# Substitutions in a nanobody against a DUF4136 protein

The target is a DUF4136 domain-containing protein from an unclassified Wenzhouxiangella.

Target sequence: MYRCLAVILIATLTACGGTQVRPYGEHYSPTLPGEVEVFYSFPHEEHNKIGAVDVKRYKPGFSKPTVYDAVEKLQEAGAELGAHAVVVVDSQNIDDRVIRVTAEAIRWPD

Starting nanobody, numbered sequentially rather than by an antibody scheme: QVQLVESGGGLVQVGGSLRLSCVVSGSIPNLGIMGWYRQAPGKRREMVADIGAAGRTKYAGSVKGRFTISRDNAKKTSYLQMNNVKPEDTGVYYCRLRSLDEYWGQGTQVTVSS

Computed backbone of the complex, before any changes:
Amino acid sequence: MYRCLAVILIATLTACGGTQVRPYGEHYSPTLPGEVEVFYSFPHEEHNKIGAVDVKRYKPGFSKPTVYDAVEKLQEAGAELGAHAVVVVDSQNIDDRVIRVTAEAIRWPD
Amino acid sequence: QVQLVESGGGLVQVGGSLRLSCVVSGSIPNLGIMGWYRQAPGKRREMVADIGAAGRTKYAGSVKGRFTISRDNAKKTSYLQMNNVKPEDTGVYYCRLRSLDEYWGQGTQVTVSS
Repeated sequence: MYRCLAVILIATLTACGGTQVRPYGEHYSPTLPGEVEVFYSFPHEEHNKIGAVDVKRYKPGFSKPTVYDAVEKLQEAGAELGAHAVVVVDSQNIDDRVIRVTAEAIRWPD
Repeated sequence: QVQLVESGGGLVQVGGSLRLSCVVSGSIPNLGIMGWYRQAPGKRREMVADIGAAGRTKYAGSVKGRFTISRDNAKKTSYLQMNNVKPEDTGVYYCRLRSLDEYWGQGTQVTVSS
């Protein structure tokens, strides 16, 4: 894991490597990336939307990246916001090697 | 290419115990929510238990306190411990995985005999 150009103490590191996170309001303690669930559709269960996530995933080689290739980055970004899950809203292959994925970060009610 | 394979079903006496396992095979980036559903003949498939990646569980009211769902992420496996089984627990038990997409196993028969 590379630390982006963060020399500051409280500013969010939202632009590192093409990843951006945007909280909608409340700050939540970060969750663990490995525990963040990733879905194509919003769950029917009650949930709170807590922020937006925008990631870019570079994949070298001969096959275009898919949302599956971006899952780890989505989990890391969601975890930074304190999400329990992220829900993919849009995906776009920018070119043959890069996919951009946007998602909504959510938390389960207590 | 993702497959879910149930095991552990069979005949069990009323009041007995049985443990079901579901192994996820194939390449999947995250396991998501793992769960168990069941279907008795002539009835709709119903949720039995779910467990999320962080361990959050949910149970159908009819099994709460008797069944326990758990998971082992290193083995890509979920377990359903069925205790104090009743005749109404008879049916085909299906494991379910919700990741980016939803996956189902082919089912395993549980028959509770008196």

All structures and outcomes here are computed predictions, not measurements.

## G52F

Binder G52, in CDR2, only grazes target E37. Is a colleague right to expect weaker binding with phenylalanine here?

Yes, predicted binding is weaker, and the starting design stays. No reliable pose emerges, so contacts cannot tell us why.

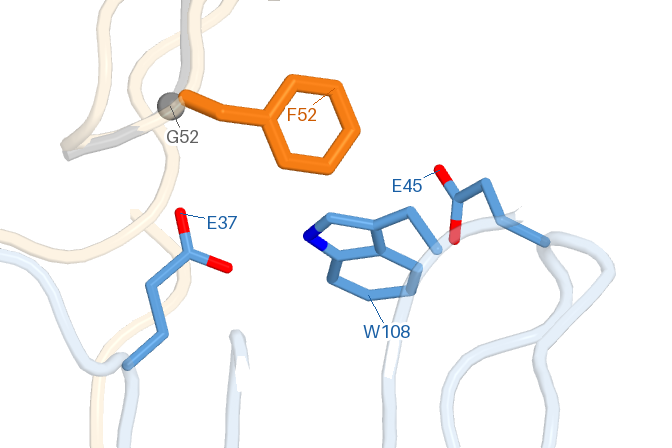
G52F beside target E37, E45 and W108, with the old side chain gray, the new one orange and target residues blue. Throughout, dashed lines are the polar contacts of just the one model drawn; the text counts only contacts that most of the models share.

## S99G

Binder S99, in CDR3, brushes target V38 and F39. Where does a glycine variant land?

Above the starting design in predicted binding, so S99G is carried forward. G99 also brushes target Y40, while binder R98 loses its hydrogen bonds to target S41 and binder D101 stops packing on Y40. Glycine may let the loop settle more comfortably against the target's strand.

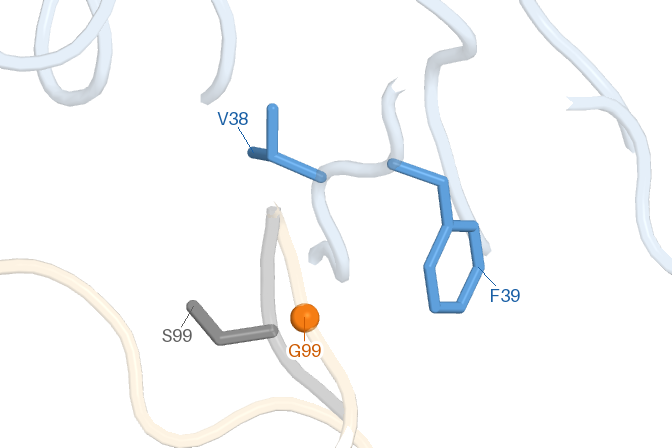
S99G beside target V38 and F39.

## N30H

Binder N30, in CDR1, now hydrogen-bonds to the backbone of target V36. Would a histidine variant beat the best design so far?

Probably not: it falls far short in the prediction, with no dependable pose. The ring may be too bulky so near the target's backbone.

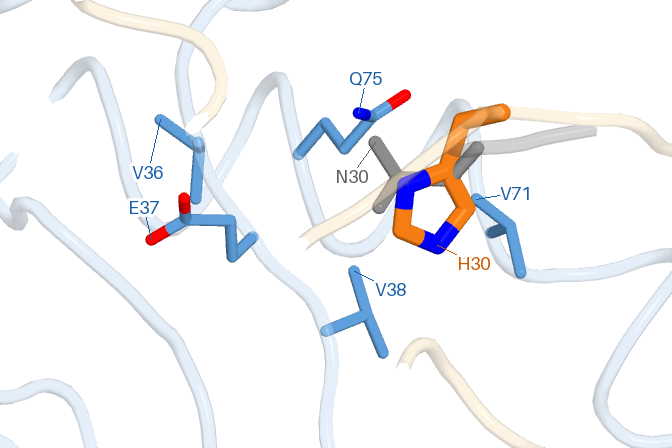
N30H beside target V36, E37, V38, V71 and Q75.

## G52F in the S99G background

Binder G52 still only grazes target E37. What should we expect of phenylalanine now that position 99 is glycine?

Predicted binding strengthens, and G52F is kept. The ring packs on target E37, E45 and W108, while binder R98 stops packing on target F39. The same substitution lost alongside S99, so its value depends on context; perhaps the freer CDR3 permits a fit that accommodates the ring.

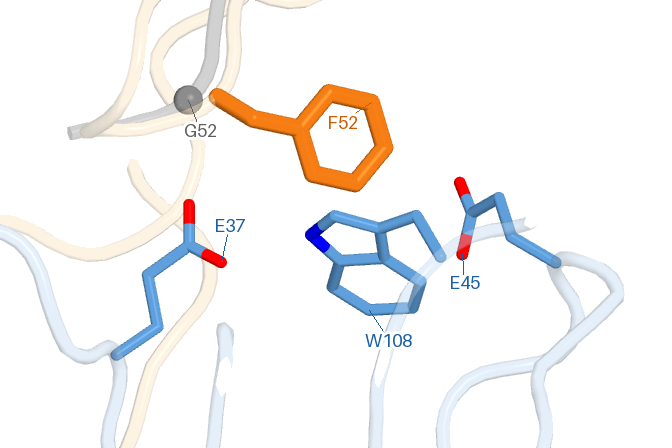
G52F beside target E37, E45 and W108.

## G99A

Binder G99 lightly touches target V38, F39 and Y40. Does alanine gain affinity?

No, predicted affinity drops sharply, and no convincing pose remains. Even a methyl group may crowd this spot or disfavor a backbone shape that glycine allows.

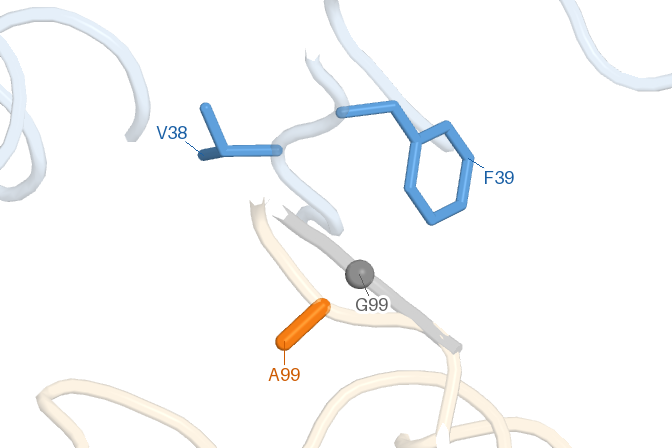
G99A beside target V38 and F39.

## N30G

Binder N30 now hydrogen-bonds to the backbone of target V36 and V38 and packs on E37 and V38. Could glycine boost binding?

No, predicted binding stays about level, and N30 remains. G30 only skims target V36, E37, V38, V71 and Q75. Asparagine's hydrogen bonds apparently bring little net benefit.

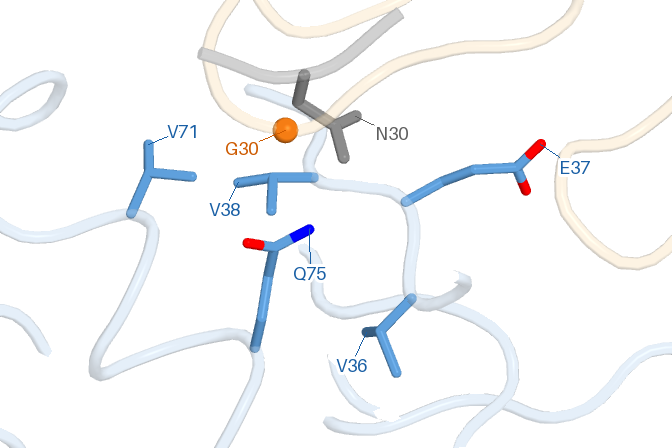
N30G beside target V36, E37, V38, V71 and Q75.

## L100F

Binder L100, in CDR3, makes a backbone-to-backbone hydrogen bond with target V38 and packs on V38, F39, Y40, V67 and Y68. Would we be right to suspect that phenylalanine binds more poorly?

Yes, predicted binding is far poorer, with no trustworthy pose. This hydrophobic site between strand and helix probably fits leucine but not a larger, flat ring.

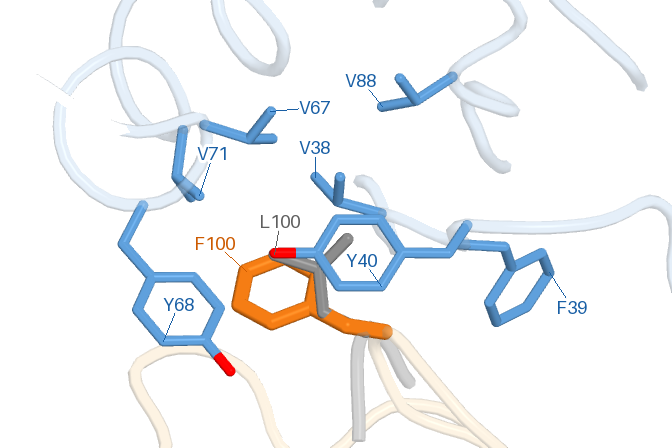
L100F beside target V38, F39, Y40, V67, Y68, V71 and V88.

## N30Y

Binder N30 retains its hydrogen bonds to the backbone of target V36 and V38. Where does tyrosine land relative to the best design so far?

Far below it in predicted binding, without a credible pose. Histidine and tyrosine both fare badly while glycine is tolerated, which suggests limited room.

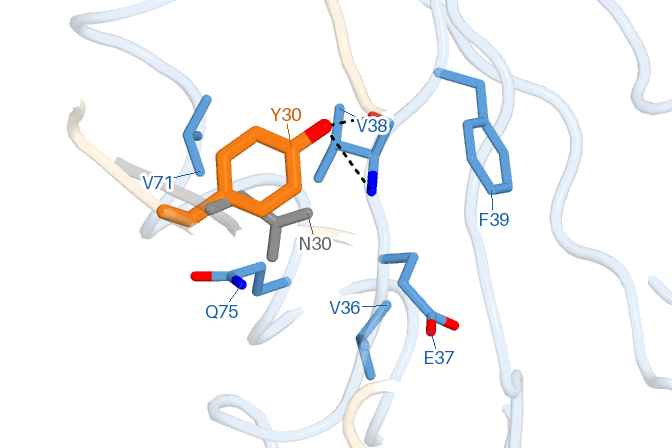
N30Y beside target V36, E37, V38, F39, V71 and Q75.

## P29I

Binder P29, in CDR1, rests against Y68 and V71 on a target helix. If built, would an isoleucine variant bind better?

Probably not; it is predicted to fall short. I29 packs on the same two residues, so the contacts do not explain the loss. Proline may help hold the loop in shape.

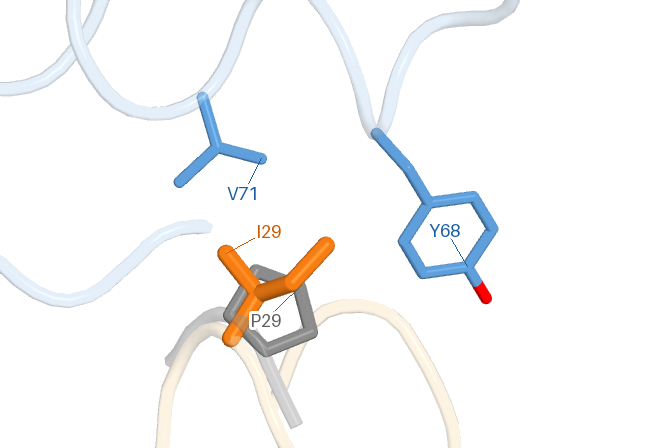
P29I beside target Y68 and V71.

## G99R

Binder G99 lies lightly against target V38, F39 and Y40. What would arginine do to binding?

It is predicted to weaken it greatly, leaving no reliable pose. Serine, alanine and arginine have each done worse than glycine, consistent with a need for minimal bulk or backbone freedom.

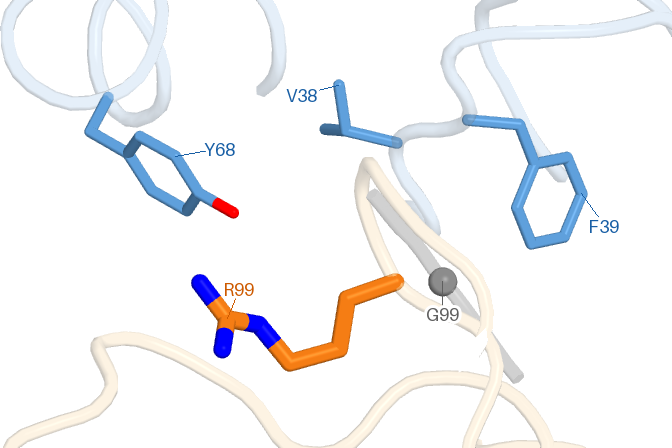
G99R beside target V38, F39 and Y68.

## F52P

Binder F52 packs on target E37, E45 and W108. Is proline an affinity-raising substitution?

No, computed affinity falls steeply, and the pose becomes uncertain. Proline removes the aromatic surface and may also distort the CDR2 backbone.

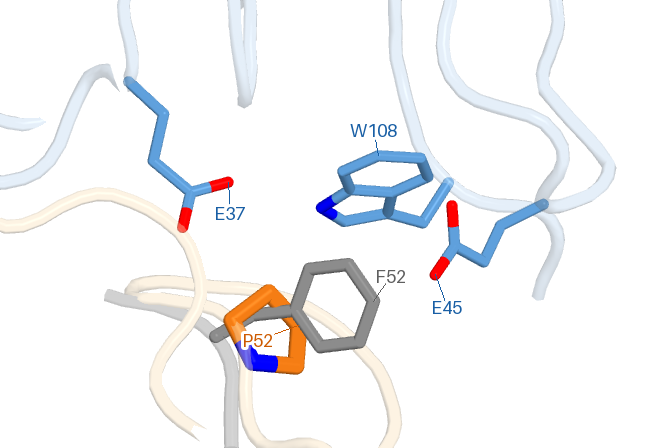
F52P beside target E37, E45 and W108.

## F52T

Could threonine, replacing binder F52 against target E37, E45 and W108, strengthen binding?

No, predicted binding is much weaker, again with no dependable pose. Threonine is probably too short to cover that patch. Since glycine did support a pose, threonine's branching close to the backbone may cost something too.

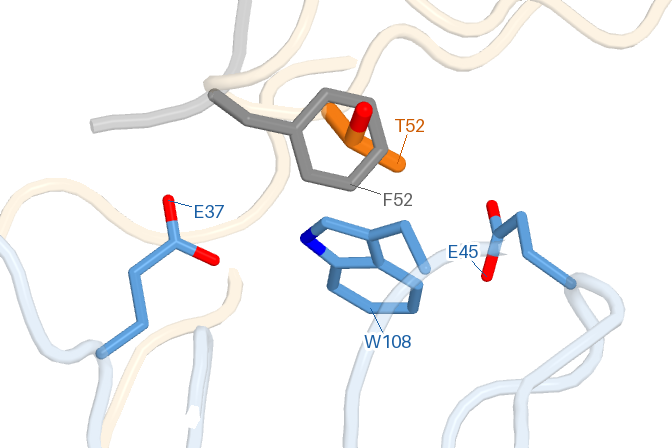
F52T beside target E37, E45 and W108.

## P29R

Binder P29 packs on target Y68 and V71. Is a skeptic right that arginine would bind less well?

Yes, predicted binding is weaker. Yet R29 keeps both contacts and adds a hydrogen bond to the backbone of target Y68 and a salt bridge with target D69. As with isoleucine, losing proline's rigidity may matter more than what the replacement touches.

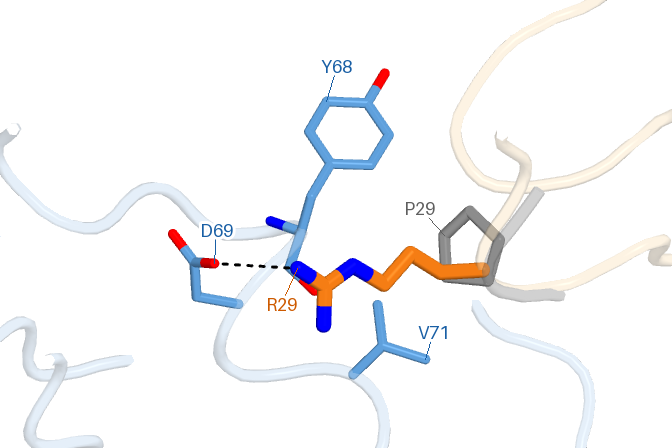
P29R beside target Y68, D69 and V71.

## N30S

Binder N30 packs on target E37 and V38 and hydrogen-bonds to the backbone of V36 and V38. Where does serine land?

Far above the best design so far in predicted binding, and N30S is kept. S30 only brushes target V38, V71 and Q75. Binder P29 stops packing on target V71, and binder F52 on target E45. These contacts do not explain the gain, but serine may relieve crowding without loosening the loop as glycine could.

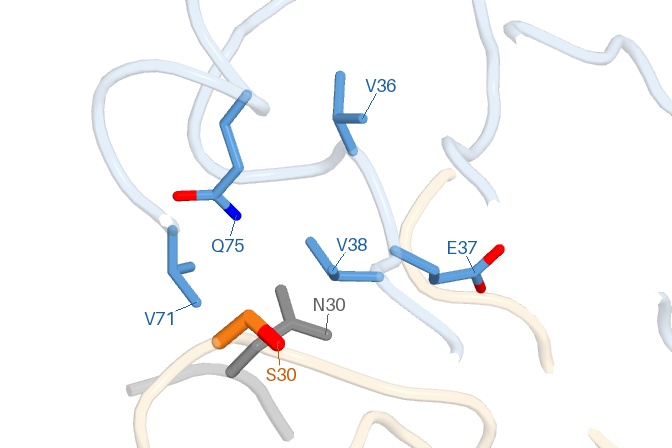
N30S beside target V36, E37, V38, V71 and Q75.

## E102D

Binder E102, in CDR3, has no lasting contact with the target. Would an aspartate variant beat the best design so far?

Most likely yes: predicted binding improves, and E102D is carried forward. D102 makes no lasting contact either and has the same charge, so any benefit is presumably indirect, perhaps through loop shape.

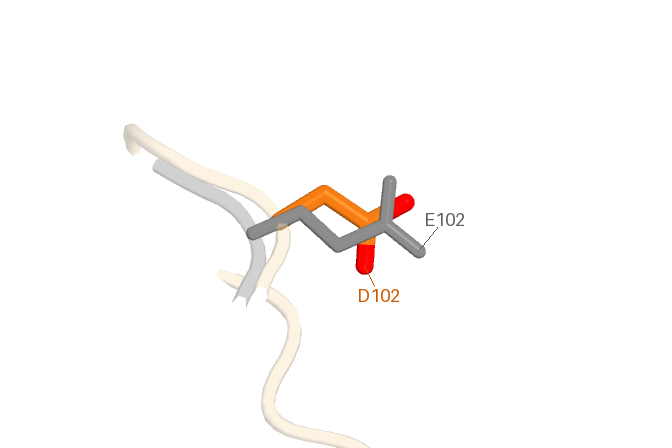
E102D, with no target residue close enough to be drawn.

## K58D

Binder K58, in CDR2, just reaches target E45. What would you expect of aspartate here?

Predicted binding weakens greatly, so K58 stays. D58 has no steady target contact, although binder P29 regains its packing on target V71. Turning a positive charge negative near E45 probably replaces attraction with repulsion.

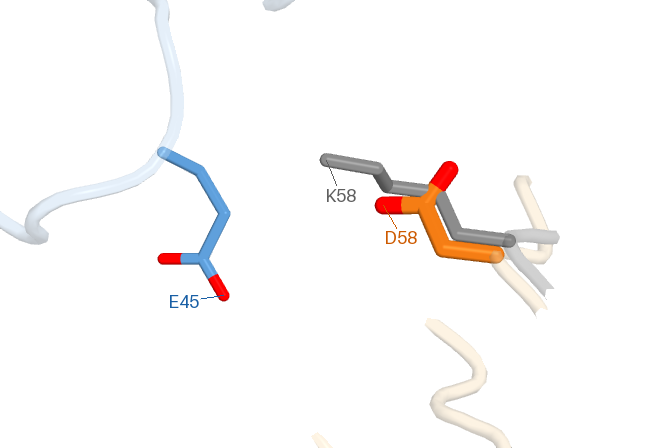
K58D beside target E45.

## What this target wants from a binder

The best design overall carries N30S/G52F/S99G/E102D. Its modelled interface is confident, and its predicted binding is far better than the starting design's.

Final sequence: QVQLVESGGGLVQVGGSLRLSCVVSGSIPSLGIMGWYRQAPGKRREMVADIFAAGRTKYAGSVKGRFTISRDNAKKTSYLQMNNVKPEDTGVYYCRLRGLDDYWGQGTQVTVSS

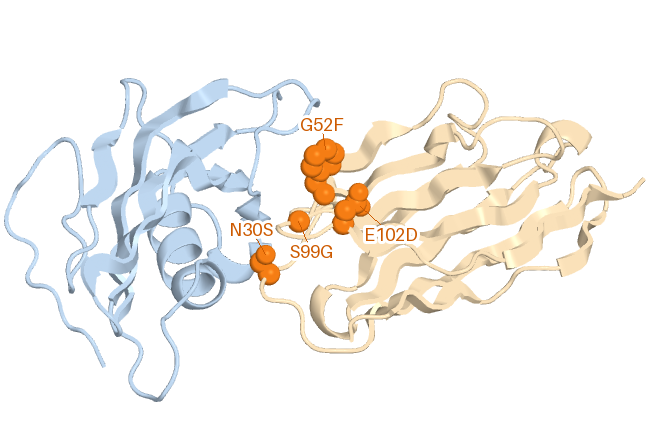
The whole final complex, with the target pale blue, the binder pale orange and side chains that differ from the start as orange spheres.

The predictions favor two hydrophobic anchors on the binder. L100 sits against target V38, F39, Y40, V67 and Y68 and pairs with the V38 backbone. F52, helpful once G99 is present, covers target E37, E45 and W108.

Around them, the models prefer proline at binder position 29 against target Y68, a small serine at 30, glycine at 99 and aspartate at 102. Positive charge appears to suit the surroundings of target E45: binder R98 forms a salt bridge with it, K58 is worth keeping, and binder D50 already places a like charge nearby.

Binder I33 on target F39, A53 and A54 by E35, R56 on W108 and D101 on Y68 also contribute contacts, as does a backbone hydrogen bond from A53 to target E37, though none of these positions was varied.

The predictions argue against rings at binder position 30, phenylalanine at 100, proline or threonine at 52, side chains at 99 and aspartate at 58. Here they seem to reward fit and loop shape more than added contacts.